Our target was a bacterial DUF86 domain-containing protein: MKDLLCEYYKNLVQSIQWLEKSFQRCQGIAPDSEENIEKLETFAARFSRSVDILINKFLRSLDLAELESVERRLDSVIRAEKRGFVENYEELIELKNLRNELAHEYLEELFLQKIALVEEYSKKLFQIVQRIDWYMKNSNFCE

Our starting binder was a nanobody of 113 residues: EVQLVESGGGVVQPGGSLRLSCVASRITYPLIMMAWYRQTPGNQRDWLATILSSGYPYYADSVKGRFTVSRDNAKNTVYLQMNSLRPEDTALYYCRDLANDYWGQGTLVTVSS

Predicted structure:
């Protein structure tokens, strides 16, 4: 339990470091060349990976390590709010919804609409993971 | 709310060096992505450098090779080492928390003979 939690925590932090690189590289660029489109696609993919690790792996494994019920996935996001990771658990639902939409987009116009949200939601994701990092460093889970 | 305070500005001759500091206080979170900007009168702020939470740096072409950004997470501080200073580096220098969009008040650097 704690070994898996610590693995997911480290994977989450590492995924955020890669997302930060894309966030920086995609500042002020437009989808006006193949190179820029590839940067934007990488940005969306890294965002999606980080959301997946956060919601489907880290939060669930933290619940298990703290002996919480994991019967409903909504309970994990509600607990994230109670733990102080987000101000409102609906922010986590919004992140998951954008990740799911990105996985299904195939039309360039719709993808580009969603990519504008990736920058905004990445800021929320950075803030959430900052709070998680603080929480984990003040615990004894991953000494 | 986070408060960012820059320091280390001053007057220096061309070719000289300065080290700027940006100290974060009132933090409920560790520092993450931090950036340095500068502004001359009548102009918008120009991006100079970003340091990622990992310590990985990025630089604008105008300062690459002369400026170095670094961080000390234990002190919640980001530094900008500025070498080979030129008169066109004269500006008000700001640090910024990129994820939360907080800015410091700025520290003045003057490069003059």
């Amino acid at each position: 339990m704690k070994d898996l939690l610590c693995e997911y925590y480290k994977n989450l932090v590492q995924s955020i470091q890669w997302l930060e690189k894309s966030f920086q590289r995609c500042q002020g660029i437009a989808p006006d060349s193949e190179e820029n489109i590839e940067k934007l696609e990488t940005f969306a993919a890294r965002f999606s990976r980080s959301v997946d690790i956060l919601i489907n792996k880290f939060l669930r494994s933290l619940d298990l390590a703290e002996l919480e019920s994991v019967e409903r996935r909504l309970d994990s996001v509600i607990r994230a709010e109670k733990r102080g990771f987000v101000e409102n658990y609906e922010e986590l639902i919004e992140l998951k919804n954008l990740r799911n939409e990105l996985a299904h987009e195939y039309l360039e116009e719709l993808f580009l609409q969603k990519i504008a949200l990736v920058e905004e939601y990445s800021k929320k994701l950075f803030q959430i993971v900052q709070r998680i990092d603080w929480y984990m460093k003040n615990s004894n889970f991953c000494e | 709310e986070v408060q960012l305070v820059e320091s280390g500005g001053g007057v220096v001759q061309p070719g000289g060096s300065l080290r700027l500091s940006c100290v974060a206080s009132r933090i409920t979170y560790p520092l993450i992505m931090m950036a340095w900007y500068r502004q001359t009168p009548g102009n918008q702020r120009d991006w100079l450098a970003t340091i990622l939470s990992s310590g990985y740096p990025y630089y604008a072409d105008s300062v690459k090779g002369r400026f170095t950004v670094s961080r000390d997470n234990a002190k919640n501080t980001v530094y900008l080492q500025m070498n080979s200073l030129r008169p066109e580096d004269t500006a008000l220098y700001y640090c910024r928390d990129l994820a939360n969009d907080y800015w410091g008040q700025g520290t003045l650097v003057t490069v003059s003979s």

The site lay on two helical stretches of the target, one bearing Glu20, Lys21, Phe23 and Gln24, the other running from Lys123 to Trp134. The binder's CDR2 loop met the first, CDR3 met the second, and CDR1 reached both. Residues are numbered sequentially along each chain, not by an antibody scheme. Keep in mind that every structure and binding effect here, however plausible, was computed rather than measured.

## Mutant 1: position 58

Given Tyr58→Phe, the binder was predicted to bind far worse. Tyr58 had rested against the target's Gln24, and without its hydroxyl the binder could not be placed reliably. Phenylalanine keeps the ring, so that contact alone did not explain so large a loss. The starting design stayed.

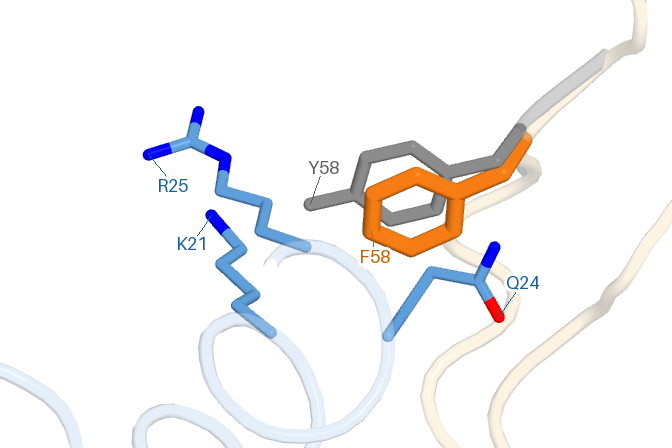
Tyr58→Phe is overlaid on the earlier pose, with the old side chain gray, the new one orange, and target Lys21, Gln24 and Arg25 blue. Each close-up shows one of several predicted models, with close polar atoms joined by dashes; the description keeps to bonds found in a majority of the models.

## Mutant 2: position 32

Ile32→Phe, compared with the starting design, was predicted to enhance affinity. Isoleucine had leaned only on the target's Gln130, whereas phenylalanine also reached Ile16, Phe126 and Val129. The larger ring probably covered this hydrophobic patch better. The binder's Asn100 also gained a hydrogen bond to target Gln130, and Phe32 was carried forward.

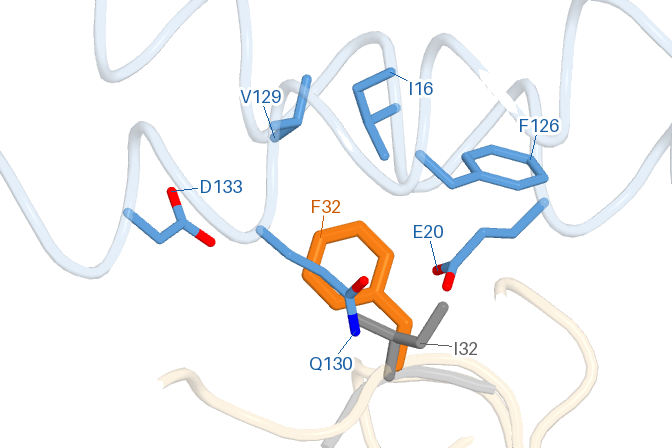
Ile32→Phe is shown with target Ile16, Phe126, Val129 and Gln130.

## Mutant 3: position 29

Applied to this new binder, Tyr29→Ser was predicted to be highly detrimental. Tyrosine had lain against the target's Gln130 and Trp134, and serine kept only Gln130. It was presumably too short to replace a contact between aromatic side chains, and Tyr29 stayed.

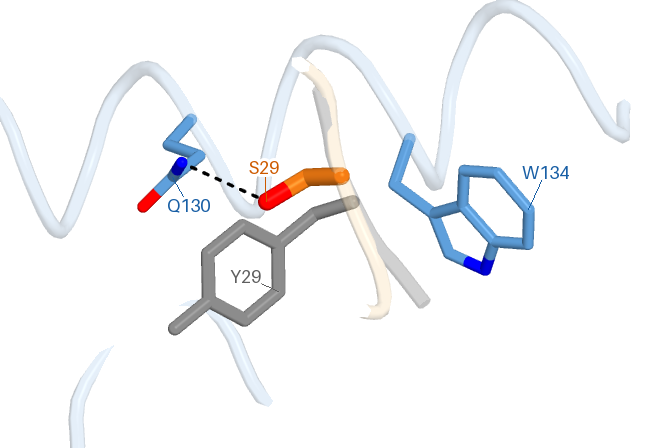
Tyr29→Ser is shown with target Gln130 and Trp134.

## Mutant 4: positions 32, 58 and 98

Phe32→Ile + Tyr58→Phe + Leu98→Tyr was likely a major setback, with no dependable pose. It removed the ring from the target's hydrophobic patch, dropped the hydroxyl of the residue beside target Gln24, and enlarged one that had only grazed target Lys123. The first two changes already looked unfavorable, so we learned little about Tyr98.

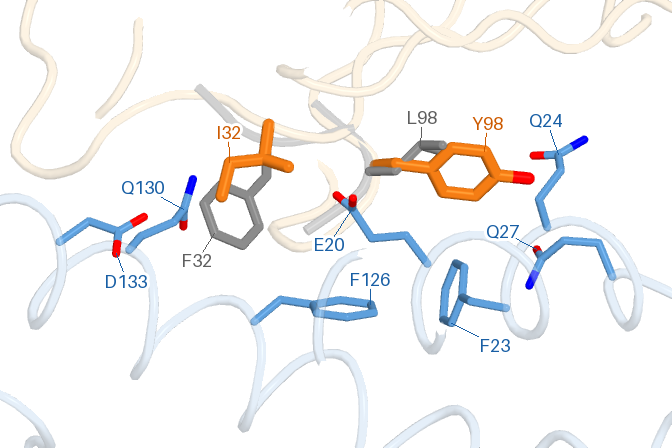
Phe32→Ile and Leu98→Tyr are overlaid on the earlier pose near target Phe23, Gln24, Phe126 and Gln130.

## Mutant 5: positions 28, 30 and 33

With Thr28→Pro + Pro30→Gly + Met33→Phe, affinity was expected to rise. Position 28 still just brushed the target's Trp134, and Gly30 kept the backbone hydrogen bond to Gln130, though it lost proline's contact with Asp133. Where Met33 had touched target Glu20, Phe23 and Phe126, Phe33 met Ile16, Gln17 and Glu20.

Elsewhere, the binder's Phe32 traded target Phe126 for Asp133, and its framework residues Tyr37 and Trp47 took over from Thr50 at target Gln24. The new ring may have helped, as may moving a rigid proline along the loop, but the effects could not be separated. All three mutations were kept.

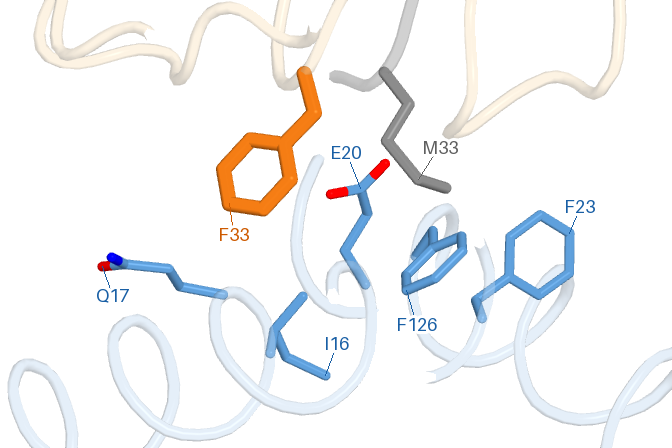
Met33→Phe is shown with target Ile16, Gln17, Glu20, Phe23 and Phe126.

## Mutant 6: positions 31, 32, 53 and 98

Given Leu31→Gly + Phe32→Tyr + Ser53→Met + Leu98→Trp, the binder was predicted to bind much worse, and no convincing pose emerged. Its Leu31 and Ser53 had made only glancing contact, but Phe32 had sat against target Ile16, Val129, Gln130 and Asp133, and Leu98 against Glu20. A hydroxyl near hydrophobic residues or a bulky indole could each have fitted poorly.

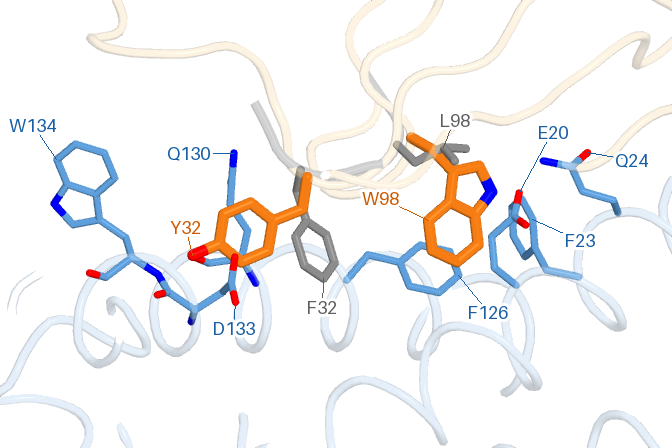
Phe32→Tyr and Leu98→Trp are overlaid on the earlier pose near target Glu20, Phe126, Gln130 and Asp133.

## Mutant 7: positions 29, 98 and 99

Tyr29→His + Leu98→Ala + Ala99→Leu, compared with the best design so far, was predicted to reduce affinity sharply. His29 kept the target's Gln130 and Arg131 but lost Trp134, and Ala98 let go of Glu20. Leu99 kept target Phe126 while exchanging Gln130 for Lys123 and Gln127. The binder shifted, rearranging the contacts of its Phe32 and Phe33, so the cost may have been spread across the interface.

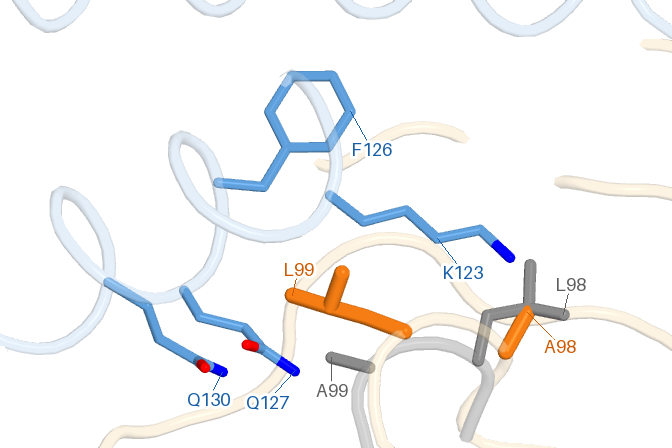
Ala99→Leu and Leu98→Ala are shown with target Lys123, Phe126, Gln127 and Gln130, the old binder overlaid on the new pose.

## Mutant 8: positions 30, 33 and 50

Gly30→Ser + Phe33→Lys + Thr50→Ser was predicted to be very harmful to binding, and left the pose uncertain. Gly30's backbone had bonded to target Gln130, and Thr50 had bonded to Glu20. Lysine might seem a natural partner for that glutamate, but it replaced a ring that also covered target Ile16 and Gln17. That made it a plausible culprit, though it was never tested alone.

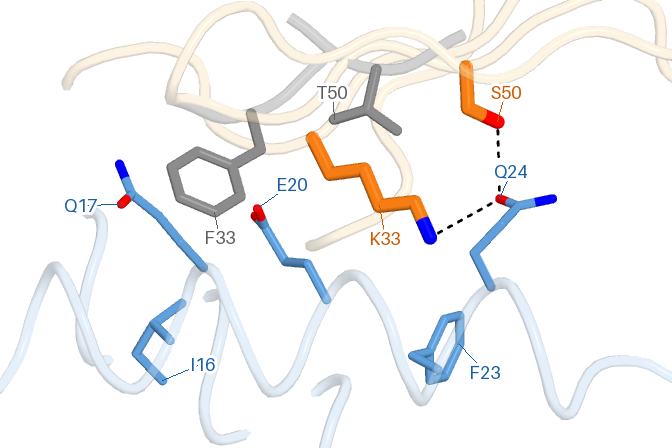
Phe33→Lys and Thr50→Ser are shown with target Ile16, Gln17, Glu20 and Gln24.

## Mutant 9: positions 29, 30, 31 and 53

Tyr29→Ala + Gly30→Lys + Leu31→Arg + Ser53→Phe was likely a large step backward, with no trustworthy placement. Alanine removed the ring that had spanned target Gln130, Arg131 and Trp134. The other mutations put large side chains where there had been only a backbone bond or light contact, so crowding may have compounded the loss.

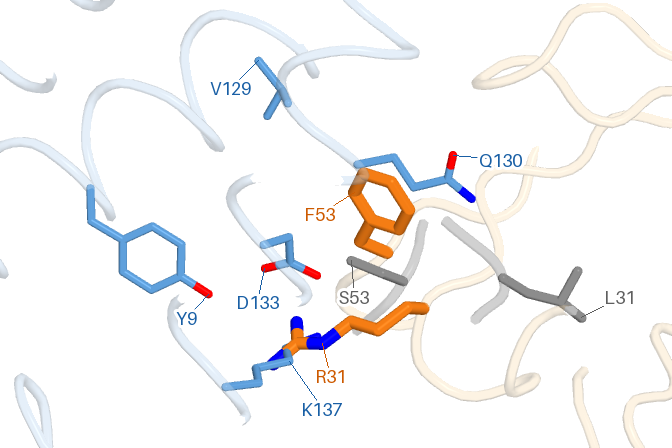
Ser53→Phe and Leu31→Arg are overlaid on the earlier pose near target Gln130, Asp133 and Lys137.

## Mutant 10: positions 29, 32, 52 and 98

With Tyr29→Glu + Phe32→Asp + Leu52→Phe + Leu98→Pro, affinity was expected to fall steeply, and the pose was unresolved. Acids replaced the rings that had met target Trp134, Ile16 and Val129, and Asp32 may also have been repelled by target Asp133. The leucines against target Gln17 and Glu20 changed too, so no single mutation could be blamed.

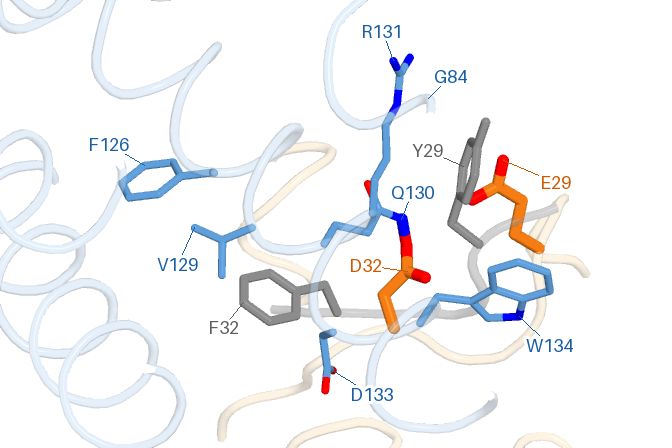
Phe32→Asp and Tyr29→Glu are shown with target Val129, Gln130, Arg131, Asp133 and Trp134.

## Mutant 11: position 98

Given Leu98→Lys alone, the binder was predicted to bind far worse. Leucine had rested on the target's Glu20, but lysine formed a hydrogen bond to Gln24 instead of pairing with that acid. The pose moved: binder Phe32 lost target Val129 and Asp133, while Phe33 left Ile16 for Phe23 and Phe126. New hydrogen bonds apparently did not pay for the disturbed packing.

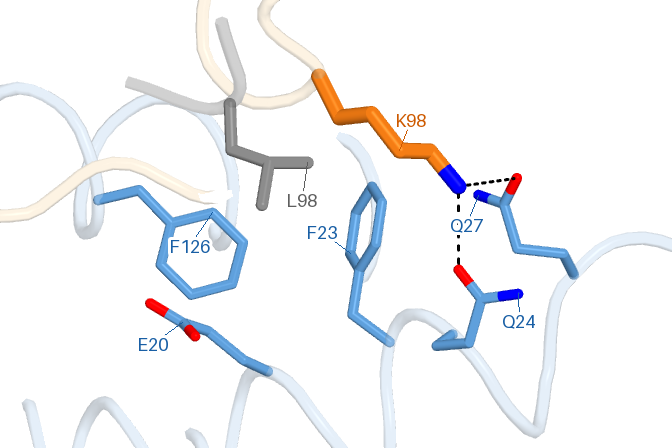
Leu98→Lys is shown with target Glu20, Phe23, Gln24 and Phe126.

## Mutant 12: positions 27, 30, 54 and 58

Ile27→Leu + Gly30→Ser + Ser54→Asp + Tyr58→Phe, compared with the best design so far, still mutant 5, was predicted to enhance affinity. Ser30 retained a backbone bond to the target's Gln130 and added hydrogen bonds to Asp133 and the backbone of Trp134. Position 54, previously without a steady partner, now touched target Gln17 and formed a salt bridge with Lys21. Phe58 gave up tyrosine's bond to target Glu20 but spread from Lys21 onto Gln24 and Arg25. Leu27 came just within reach of target Trp134.

As the pose shifted, the binder's Leu31 engaged target Val13, Gln130 and Asp133, while Phe32 largely withdrew. The new polar pairings plausibly helped, though none was isolated. Notice that Ser30 had appeared in a losing combination, and Phe58 had lost on its own, so context seemed to matter. All four mutations were carried forward.

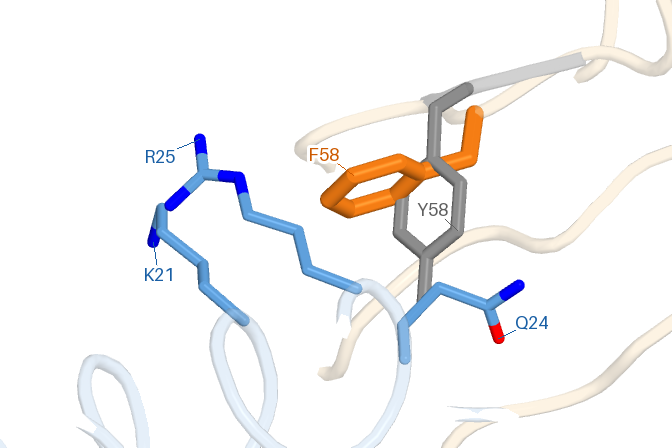
Tyr58→Phe is shown with target Lys21, Gln24 and Arg25, the old binder overlaid on the new pose.

## Mutant 13: position 52

Applied to this binder, Leu52→Val was predicted to be about neutral. Valine kept leucine's contacts with the target's Glu20 and Lys21 and added Gln17, while binder Trp47 picked up target Gln24. A smaller hydrophobic side chain apparently sufficed, but the extra contacts brought no clear gain, and Leu52 stayed.

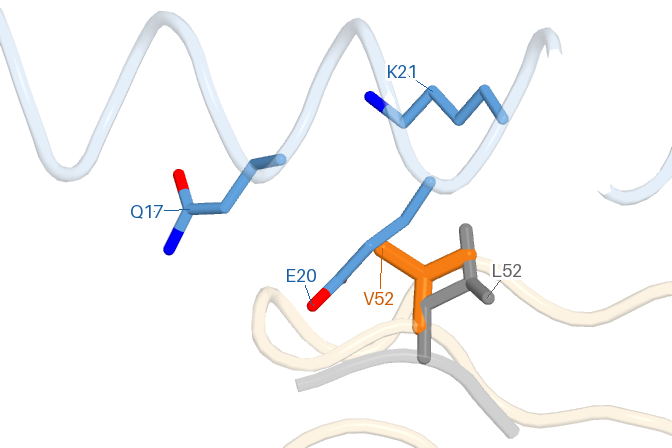
Leu52→Val is shown with target Gln17, Glu20 and Lys21.

## Mutant 14: positions 31, 52 and 53

Leu31→Asp + Leu52→Val + Ser53→Ala was likely a severe setback, yielding no reliable pose. Since valine alone had been tolerated, suspicion fell on the other two. Asp31 put a negative charge where leucine had met the target's Val13 and Asp133, and Ala53 removed the hydroxyl that had bonded to target Gln17 and Glu20.

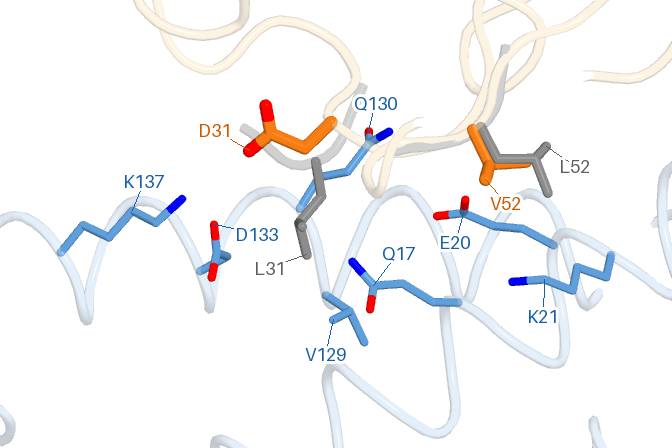
Leu31→Asp and Leu52→Val are overlaid on the earlier pose near target Glu20, Lys21, Gln130 and Asp133.

## Mutant 15: positions 28, 30, 31 and 98

With Pro28→Ser + Ser30→Gln + Leu31→Trp + Leu98→Gly, affinity was expected to drop a long way. Ser28 made firmer contact with the target's Trp134, and position 98 remained marginal. But Gln30 and Trp31 only skimmed the surface, losing the hydrogen bonds to target Gln130, Asp133 and Trp134 and the packing against Val13. The larger side chains probably kept the loop from lying close to the helix.

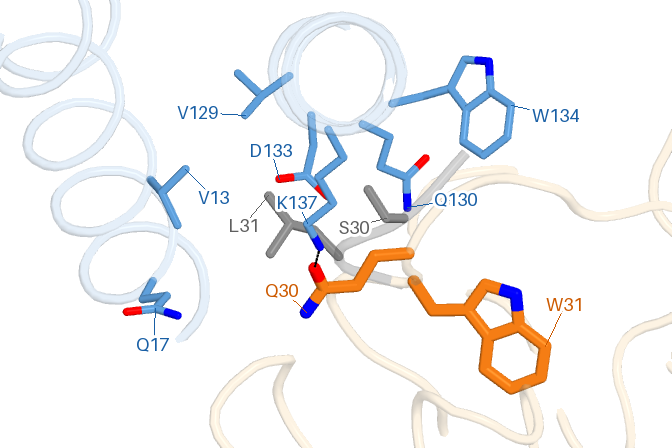
Leu31→Trp and Ser30→Gln are shown with target Val13, Gln130, Asp133 and Trp134.

## Mutant 16: position 100

Asn100→Arg, compared with the best design so far, was predicted to leave affinity roughly unchanged. Arginine kept the hydrogen bond to the target's Gln130 and also lay against Gln127. Either polar side chain seemed able to do the job, and Asn100 stayed.

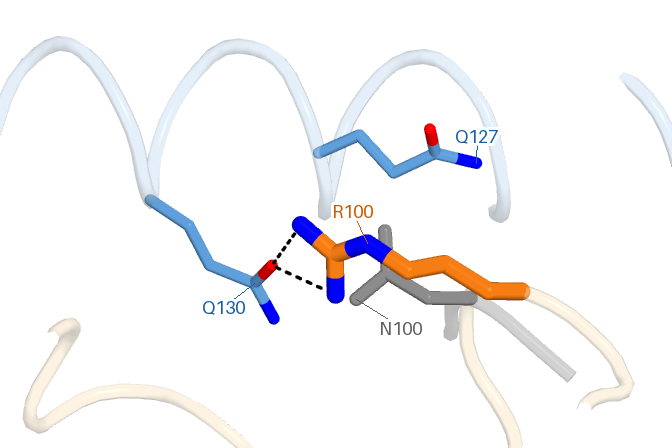
Asn100→Arg is shown with target Gln127 and Gln130.

## Mutant 17: positions 27, 32, 52 and 54

Leu27→Ile + Phe32→Trp + Leu52→Gly + Asp54→His was predicted to be strongly detrimental, and the binder found no clear pose. Its Leu27 and Phe32 had made only faint contact. Gly52, however, removed the side chain lying on target Glu20 and Lys21, and His54 removed the charge paired with Lys21. Those losses were reasonable suspects, as was the bulk of tryptophan.

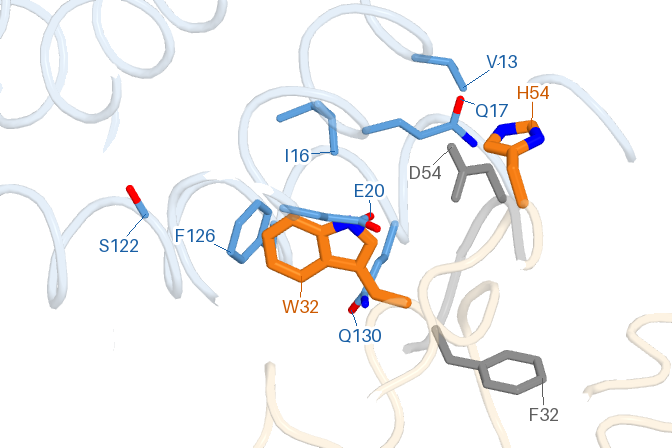
Asp54→His and Phe32→Trp are overlaid on the earlier pose near target Gln17, Glu20, Phe126 and Gln130.

## What this target wanted

The best design overall was mutant 12: EVQLVESGGGVVQPGGSLRLSCVASRLPYSLFFMAWYRQTPGNQRDWLATILSDGYPFYADSVKGRFTVSRDNAKNTVYLQMNSLRPEDTALYYCRDLANDYWGQGTLVTVSS

It differed from the start by Ile27→Leu + Thr28→Pro + Pro30→Ser + Ile32→Phe + Met33→Phe + Ser54→Asp + Tyr58→Phe. It was predicted to bind far better than the starting design, with a confidently modelled interface.

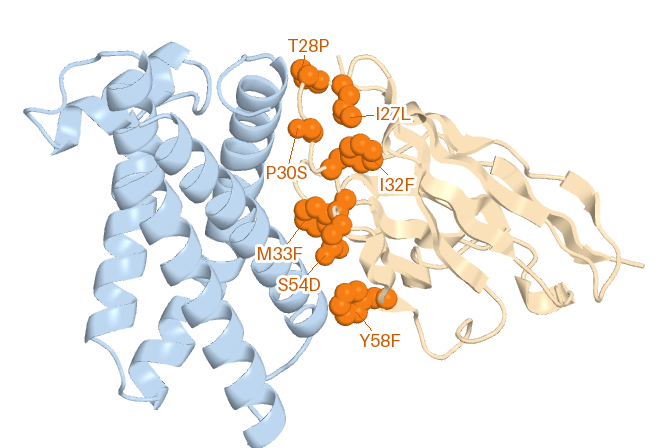
The whole final complex is shown with the target pale blue, the binder pale orange, and side chains that differ from the start as orange spheres.

In CDR1, the predictions favored tyrosine at 29, a small hydrogen-bonding serine at 30 and leucine at 31, all lying close to the target's Gln130. They also favored designs with phenylalanine at 33, which ended up against target Glu20, Phe23 and Phe126. Phenylalanine at 32 helped when introduced, although it made little contact in the final pose.

In CDR2, the favored design offered hydroxyls at 50 and 53 to the target's Gln24, Gln17 and Glu20, and an acid at 54 to Lys21. Leucine or valine served at 52, while the choice of ring at 58 depended on its surroundings. In CDR3, Ala99 sat against target Phe126, asparagine or arginine at 100 bonded to Gln130, and Asp101, never varied, paired with Lys123.

The predictions went against shrinking Tyr29, against lysine at 98, and against combinations that put charges or still larger side chains at 30 through 33 or stripped CDR2 of its polar contacts. Most of those warnings came from several mutations made together, so they apply more firmly to the combinations than to any one residue.